# Nanobody design against a Rap1a/Tai family immunity protein from the Pseudomonas syringae group

Target: MKSVLLLGMLTFWWAGYAIADGNALLKQCQSAQQLIDGNQISSTYDAGECIGTLQATVDTLEIARHTFSNDKNKPLAPLICWPSNKVIPKTQGLRIVIKYLEQHPQELHLNGSTLAVLALAGAFPCK

Starting nanobody, numbered sequentially along the chain: QVQLQESGGGLVQPGGSLRLSCAASGDFLDILFMGWYRQAPGHQRELVAVKMIGRPAKYTESVKGRFTISRDNARKMVYLQMNSLKPEDTAVYYCNALLVVARGGRSARGVYWGQGTQVTVSS

In silico complex, binder last:
């Protein structure tokens, strides 16, 4: 009884903490899109994982934009140029990430956090 | 835990070259942003070069054409190649990076700074 429980707990911990790639992120974000659309959600957990990744990605881009672009008179950066200098709505960011992942199946084996950055940064280049 | 350490600084004559290295130790999954800053005595730290994943590098005007930022993911290294050095380039050079790291089986992001390496350009 004790050995079976310990083995099961170890297996659960390993499976539950795998780093998401682009395949996992796409599945997670499709669940988040279902939530926003008012549809039946395939996985509330996956939707939450996607929303968390999107929030972290926007925060990362804002940190980078301020860290690497701190002189308005000599703009070496900005590296990210939001429309009207305002962070985009989360629902728009979700659609951008899903579209990027669907359009880049050859990259889906890469880290999901990296792909989310590429998707949002690529959508809003600076001239 | 991730740490950054600069090396490759030193004394060089005007017109010379140096290659600064920034070694990242610890586990990380990717480098999203990398930058080199410099600080001369009595001056504020200034951004010299920046590279974002998926975009061309950008440089402050005074170093364009002379400095090149790059990375080697296999060796966990960030570089600054400095050519045609001038006395005005004398400063402590700092690397920084925004990394994707593994923390407790999840991915996280963090900004990390090195401790700096001295570059002195004098005749």
């Amino acid at each position: 009884m004790k050995s079976v429980l310990l083995l099961g707990m170890l297996t659960f911990w390993w499976a539950g903490y795998a780093i998401a790639d682009g395949n996992a992120l796409l599945k997670q974000c499709q669940s988040a899109q279902q939530l926003i659309d008012g549809n039946q959600i395939s996985s509330t957990y996956d939707a939450g994982e996607c929303i968390g990744t999107l929030q972290a990605t926007v925060d990362t881009l804002e940190i980078a934009r301020h860290t690497f672009s701190n002189d308005k008179n000599k703009p070496l950066a900005p590296l990210i140029c939001w429309p009207s200098n305002k962070v985009i709505p989360k629902t728009q960011g979700l659609r951008i990430v899903i579209k990027y992942l669907e359009q880049h199946p050859q990259e889906l084996h890469l880290n999901g956090s990296t792909l989310a950055v590429l998707a949002l940064a690529g959508a809003f280049p600076c001239k | 835990q991730v740490q950054l350490q600069e090396s490759g600084g030193g004394l060089v004559q005007p017109g010379g070259s140096l290659r600064l290295s920034c070694a990242a130790s610890g586990d990380f999954l990717d480098i999203l942003f990398m930058g080199w800053y410099r600080q001369a005595p009595g001056h504020q730290r200034e951004l010299v070069a920046v590279k974002m994943i998926g975009r061309p590098a950008k440089y402050t005007e005074s170093v364009k054409g002379r400095f090149t930022i790059s990375r080697d993911n296999a060796r966990k290294m960030v570089y600054l190649q400095m050519n045609s050095l001038k006395p005005e380039d004398t400063a402590v050079y700092y690397c920084n990076a925004l990394l994707v790291v593994a923390r407790g089986g999840r991915s996280a992001r963090g900004v990390y700074w090195g401790q700096g390496t001295q570059v002195t350009v004098s005749s």

Every structure and outcome here is a computed prediction, not a laboratory measurement.

## Round 1: L32F

Is the L32F variant predicted to be a weaker or stronger partner for the target than the starting design, our first reference?

Result: Much weaker, it appears.

Leu32, in the binder's CDR1, rests against the target's helical Thr114 and Val117. With phenylalanine, no reliable binding pose emerges. Both side chains are hydrophobic, so the likely problem is fitting a broad, rigid ring into this space.

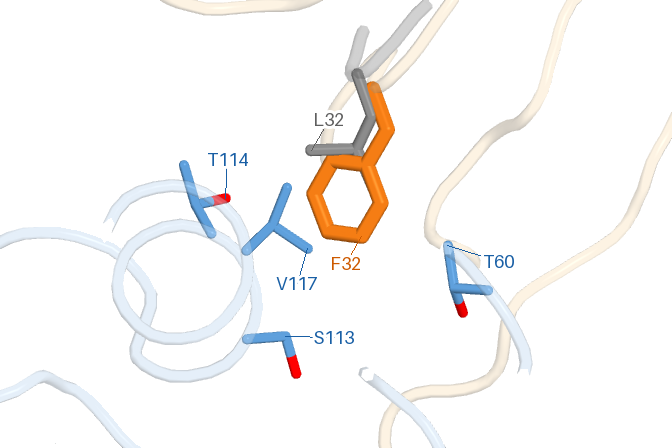
L32F near target Thr114 and Val117, with the old side chain gray, the new one orange and target residues blue. These views use one predicted model apiece and draw its polar contacts as dashes; the description keeps to bonds found in a majority of the models.

## Round 2: G54P/R55K/G105S

Is G54P/R55K/G105S a predicted upgrade over the reference for binding?

Result: No, it is a large downgrade.

In CDR2, Arg55 hydrogen-bonds to the backbone of target Leu79 and Ala121 and lies against Pro125. Gly54 and CDR3's Gly105 only graze the target. The variant cannot be placed with confidence. Lysine lacks arginine's forked hydrogen-bonding tip, and replacing glycines restricts loops, so any of the three could be responsible.

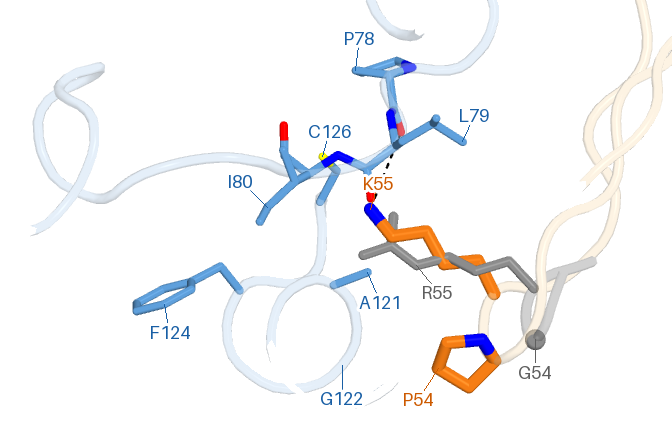
R55K and G54P near target Leu79, Ile80 and Ala121.

## Round 3: R55I/N96L/G105F

Would R55I/N96L/G105F be expected to mature affinity?

Result: No, it erodes predicted affinity.

Ile55 touches target Ala121 but cannot make arginine's hydrogen bonds. In CDR3, Leu96 keeps asparagine's contact with target Phe68 and adds Thr67, while Phe105 settles against target Tyr17. The added packing may not repay the lost bonds, though the three effects cannot be separated.

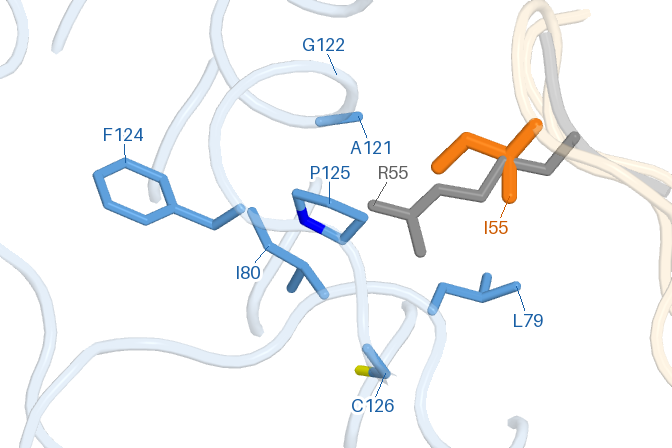
R55I near target Leu79, Ala121 and Pro125.

## Round 4: D30Q/R55V

Does D30Q/R55V leave predicted binding increased, decreased or unchanged?

Result: Greatly decreased.

CDR1's Asp30 hydrogen-bonds to target Thr114. Glutamine is longer and uncharged, while valine at binder position 55 has no polar tip to reach the target's backbone. Two polar anchors change at once, which may explain why no dependable pose is found.

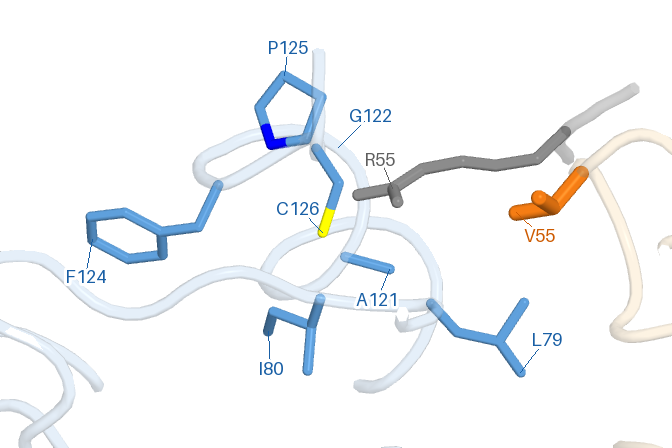
R55V near target Leu79, Ala121 and Pro125.

## Round 5: R109P

Is the R109P variant modelled as a weaker or stronger partner?

Result: Stronger, it appears, and it becomes the reference.

CDR3's Arg109 lies against target Ala56, Thr57 and Thr60, hydrogen-bonding to all three and to Ser113. Proline gives up those side-chain bonds but keeps the packing, adds Val117 and bonds to Thr60 through its backbone.

Binder Ser107 gains hydrogen bonds to target Asn111 and Ser113, while binder Phe33 and Val50 lose some packing. Proline's compact ring probably suits this helical surface and may steady the loop.

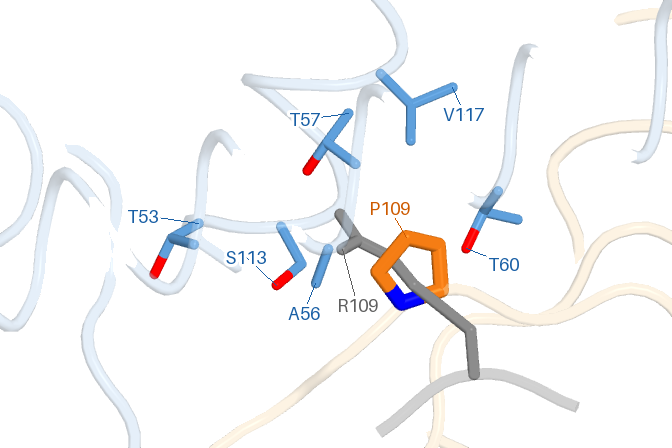
R109P near target Ala56, Thr57, Thr60 and Val117.

## Round 6: F33R/R55Y/A108Q

Does F33R/R55Y/A108Q upgrade predicted binding?

Result: No, it falls far below the reference.

CDR1's Phe33 nestles against target Phe68 and Leu79, and CDR3's Ala108 merely brushes Ser113. The variant yields no trustworthy pose. Putting a charge on that hydrophobic patch and removing Arg55's backbone bonds are both plausible causes, and the bulkier Gln108 may also contribute.

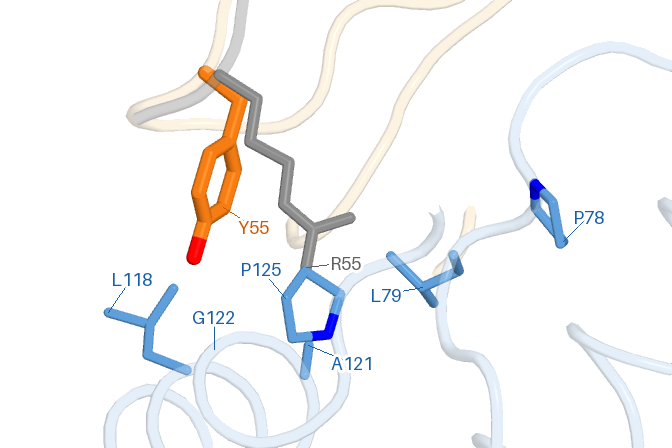
R55Y, overlaid on the earlier design's pose, near target Leu79, Ala121 and Pro125.

## Round 7: L32A

Would L32A count as affinity-maturing in the predictions?

Result: No, computed affinity erodes sharply.

Alanine loses leucine's packing on target Thr114 and hardly reaches Val117. The binder shifts: Arg103 takes over Arg106's salt bridge to target Glu49, and Ser107 loses its bond to target Asn111. Since phenylalanine also fares badly, this site seems to need a side chain of about leucine's size.

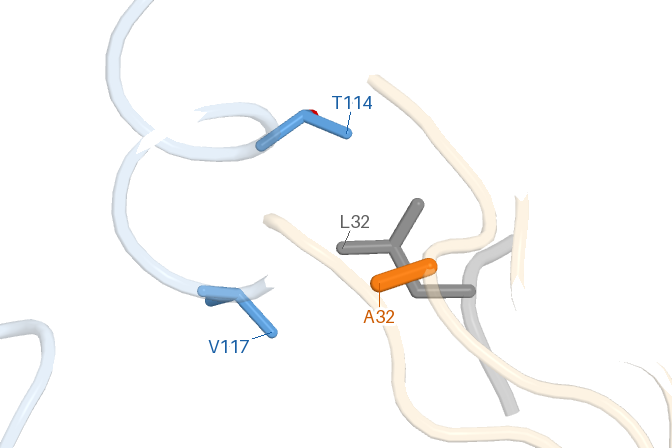
L32A near target Thr114 and Val117.

## Round 8: G110N

Is computed binding increased, decreased or unchanged by G110N?

Result: Decreased, by a wide margin.

Both glycine and asparagine at this CDR3 position only skim target Thr60, so the contacts do not explain the loss. Next to Pro109, the loop may need a backbone shape that glycine adopts most easily.

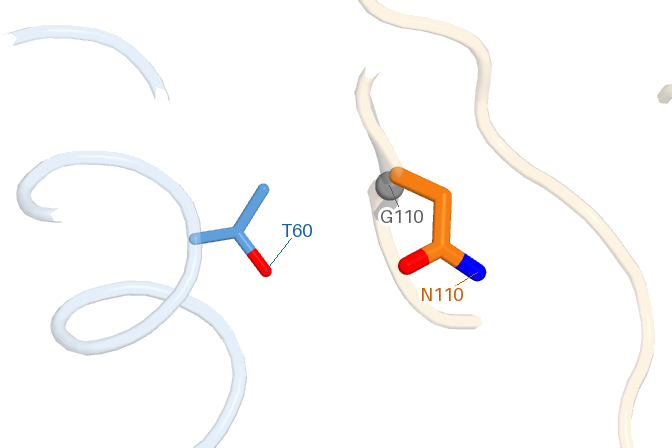
G110N near target Thr60.

## Round 9: L32K/R55L

Is the L32K/R55L variant expected to be a weaker or stronger partner?

Result: Far weaker, it appears.

Lysine brings a charge to where Leu32 meets target Thr114 and Val117. Leucine cannot reproduce Arg55's bonds to the backbone of target Leu79 and Ala121. No convincing pose forms, and either mismatch might be enough.

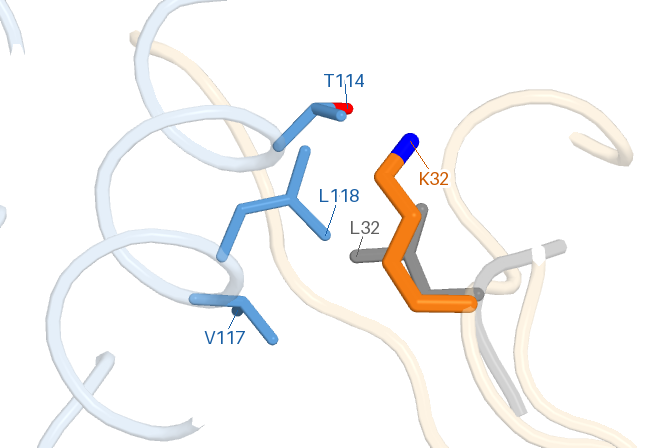
L32K, overlaid on the earlier design's pose, near target Thr114, Val117 and Leu118.

## Round 10: R55A

Is R55A an upgrade in modelled binding?

Result: No, it is a steep downgrade.

Arg55's bonds to the backbone of target Leu79 and Ala121 disappear, and alanine makes no lasting contact. This round isolates the position, suggesting that arginine's reach and hydrogen-bond donors help hold CDR2 against the target.

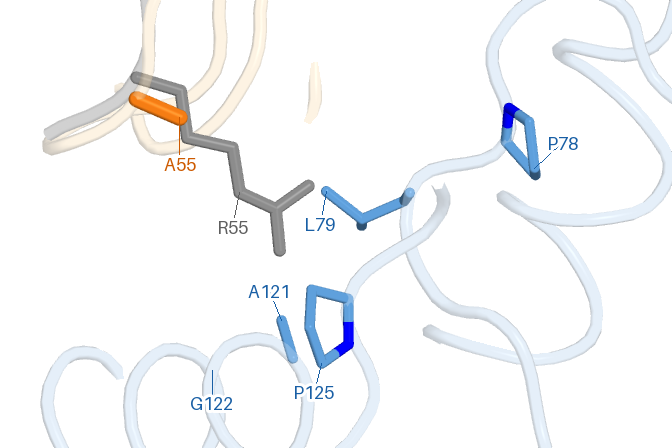
R55A near target Leu79, Ala121 and Pro125.

## Round 11: M34V/I53Y

Is M34V/I53Y likely to be an affinity-maturing change?

Result: Yes, predicted affinity matures, and both replacements enter the reference.

In CDR2, Ile53 has only a glancing contact with target Leu118, whereas tyrosine's larger ring packs against it. Neither methionine nor valine at CDR1 position 34 steadily touches the target. The new packing may help, but so might an indirect effect of Val34.

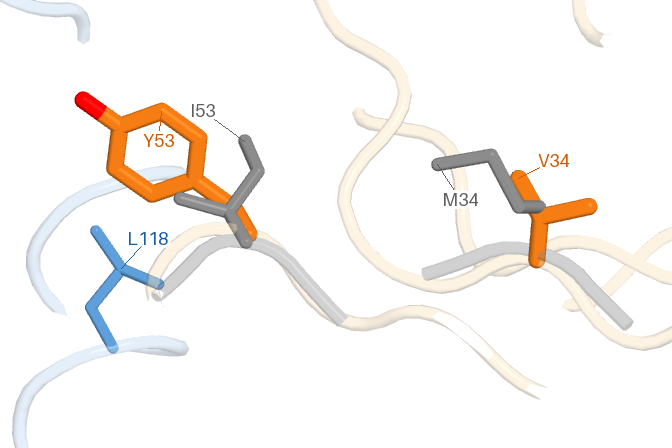
I53Y and M34V, shown with target Leu118.

## Round 12: F33R

Does predicted binding rise, fall or hold with F33R?

Result: It falls a long way.

Arginine gives up Phe33's packing on target Phe68 and Leu79, instead contacting Ala77 and bonding to its backbone. The pose moves, breaking binder Tyr37's bond to target Thr67 and binder Arg55's to target Ala121. A new hydrogen bond seems a poor exchange for covering this hydrophobic patch.

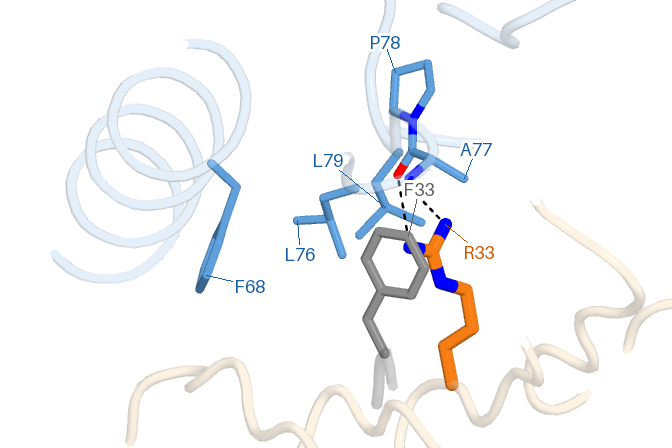
F33R near target Phe68, Ala77 and Leu79.

## Round 13: L29E/S107N/G110L

Is the L29E/S107N/G110L variant a weaker or stronger predicted partner?

Result: Much weaker, it appears.

In CDR1, glutamate loses Leu29's hydrophobic contact with target Ile19. Asn107 keeps a backbone bond to target Ser113 but lacks serine's side-chain bonds to Asn111 and Ser113. Leu110, like glycine, scarcely meets target Thr60, and neighboring Pro109 slips off target Ala56. All three replacements could contribute.

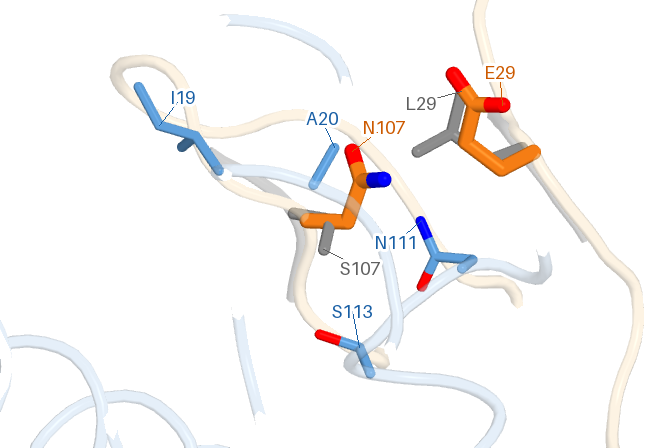
S107N and L29E near target Ile19, Asn111 and Ser113.

## Round 14: P109F

Do the predictions make P109F an upgrade for binding?

Result: No, it is a major downgrade.

Phenylalanine touches the same target residues as proline, plus Ser113, but loses the backbone bond to Thr60. Binder Val100 and Ser107 both lose their hold on target Ser113. The larger ring probably crowds out its neighbors, so extra contact at one position costs contact elsewhere.

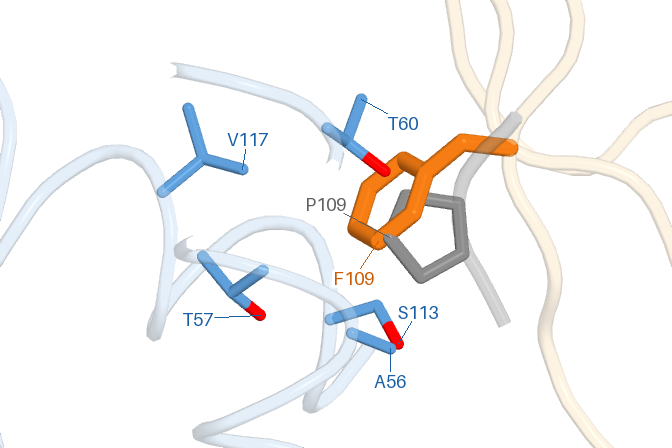
P109F near target Ala56, Thr60, Ser113 and Val117.

## Round 15: L32F/V100N

Would L32F/V100N be predicted to mature affinity?

Result: No, expected affinity erodes severely.

Phenylalanine again replaces the leucine facing target Thr114 and Val117, and polar asparagine replaces CDR3's Val100, which rests on target Ser113. The pose is unresolved. L32F alone has that effect in round 1, so little can be inferred about Asn100.

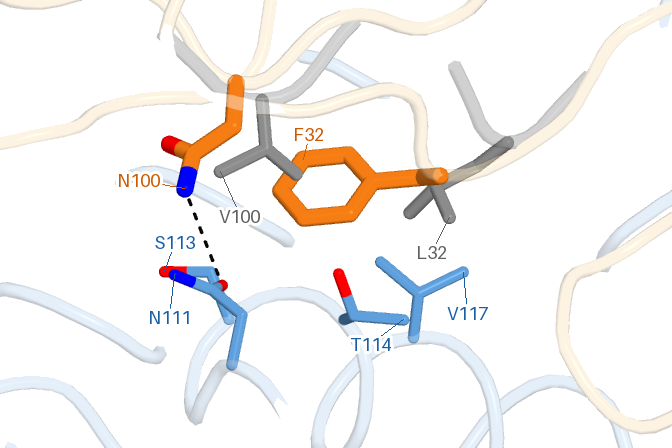
L32F and V100N near target Ser113, Thr114 and Val117.

## Round 16: L32T/F33E

Is modelled binding increased, decreased or unchanged with L32T/F33E?

Result: Heavily decreased.

Threonine offers target Thr114 and Val117 a shorter, more polar side chain than leucine. Glutamate brings a negative charge to where Phe33 covers target Phe68 and Leu79. No credible pose remains, plausibly because two adjacent hydrophobic anchors go together.

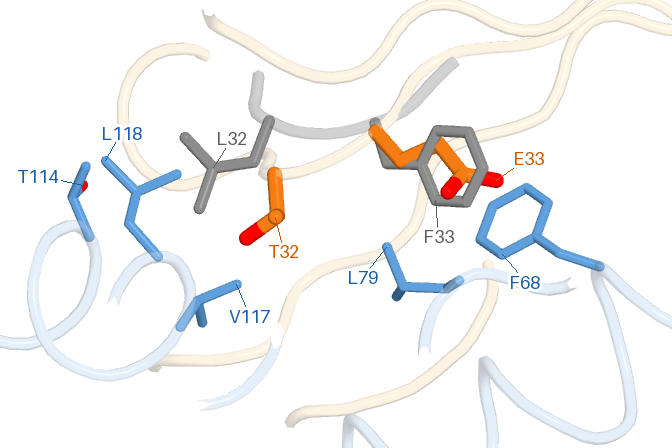
L32T and F33E, overlaid on the earlier design's pose, near target Phe68, Leu79, Thr114 and Val117.

## Round 17: F33Y/Y53F

Is the F33Y/Y53F variant computed to be a weaker or stronger partner?

Result: Weaker, it appears.

Both rings keep their packing, Tyr33 on target Phe68 and Leu79 and Phe53 on target Leu118. Tyr33 adds a bond to the backbone of target Ala77, but binder Tyr37 loses its bond to target Thr67 and binder Asn96 leaves Phe68. The added hydroxyl may nudge the interface, although Y53F cannot be ruled out.

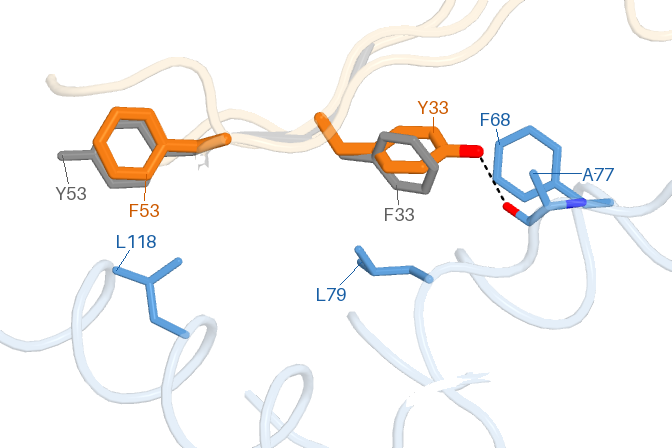
F33Y and Y53F near target Phe68, Ala77, Leu79 and Leu118.

## Round 18: L29F/Y53Q/N96S

Is L29F/Y53Q/N96S a predicted upgrade over the reference?

Result: Yes, it is an upgrade, and all three replacements are kept.

Phe29 offers a broader hydrophobic face than leucine to target Ile19. The smaller Ser96 preserves asparagine's contact with target Phe68. Gln53 only brushes target Leu118, so tyrosine's packing there seems dispensable. The contacts do not reveal which replacement brings the gain.

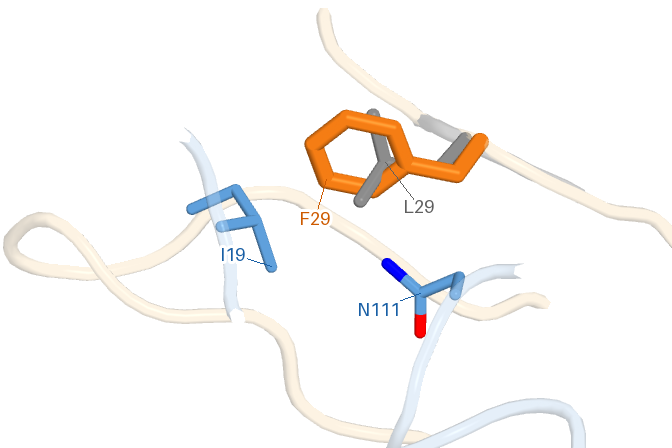
L29F near target Ile19 and Asn111.

## The best design

The round 18 design is the best overall. It carries L29F/M34V/I53Q/N96S/R109P relative to the start, with a confidently modelled interface and far better predicted binding.

Final sequence: QVQLQESGGGLVQPGGSLRLSCAASGDFFDILFVGWYRQAPGHQRELVAVKMQGRPAKYTESVKGRFTISRDNARKMVYLQMNSLKPEDTAVYYCSALLVVARGGRSAPGVYWGQGTQVTVSS

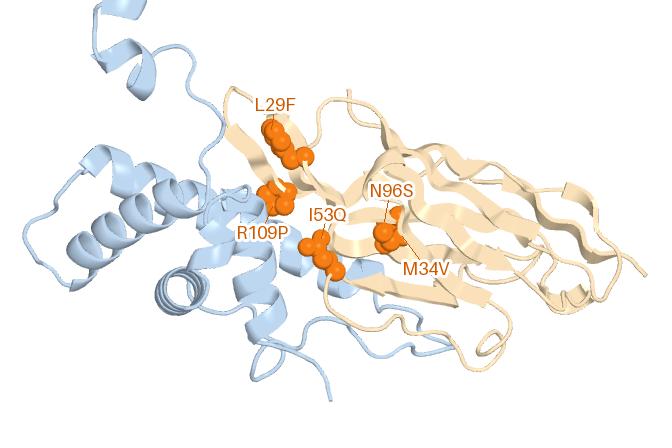
The final complex, with the target pale blue, the binder pale orange and side chains that differ from the start as orange spheres.

## What this target wants from a binder

The predictions favor well-fitted hydrophobic side chains in CDR1. Binder Leu32 suits target Thr114 and Val117, where both alanine and phenylalanine fare badly. Binder Phe33 covers the patch around target Phe68 and Leu79, supported by binder Leu47, Val50 and Met52. At binder position 29, leucine and phenylalanine both reach target Ile19.

In CDR3, they favor compact residues: Pro109 against target Ala56, Thr60 and Val117, with Gly110 beside it. R109P is the only gain traced to a single replacement.

The favored design also keeps several polar links: binder Asp30 to target Thr114, binder Tyr37 to the backbone of target Thr67, binder Arg106 to target Glu49, and binder Ser107 to target Asn111 and Ser113. Arg55 is worth retaining, since every variant replacing it fares worse, although it makes no steady contact in the final model. Binder position 53 appears more tolerant.

The predictions argue against resizing Leu32, putting a charge at binder position 33, adding bulk at 109 or 110, and gaining one contact at the expense of the surrounding fit.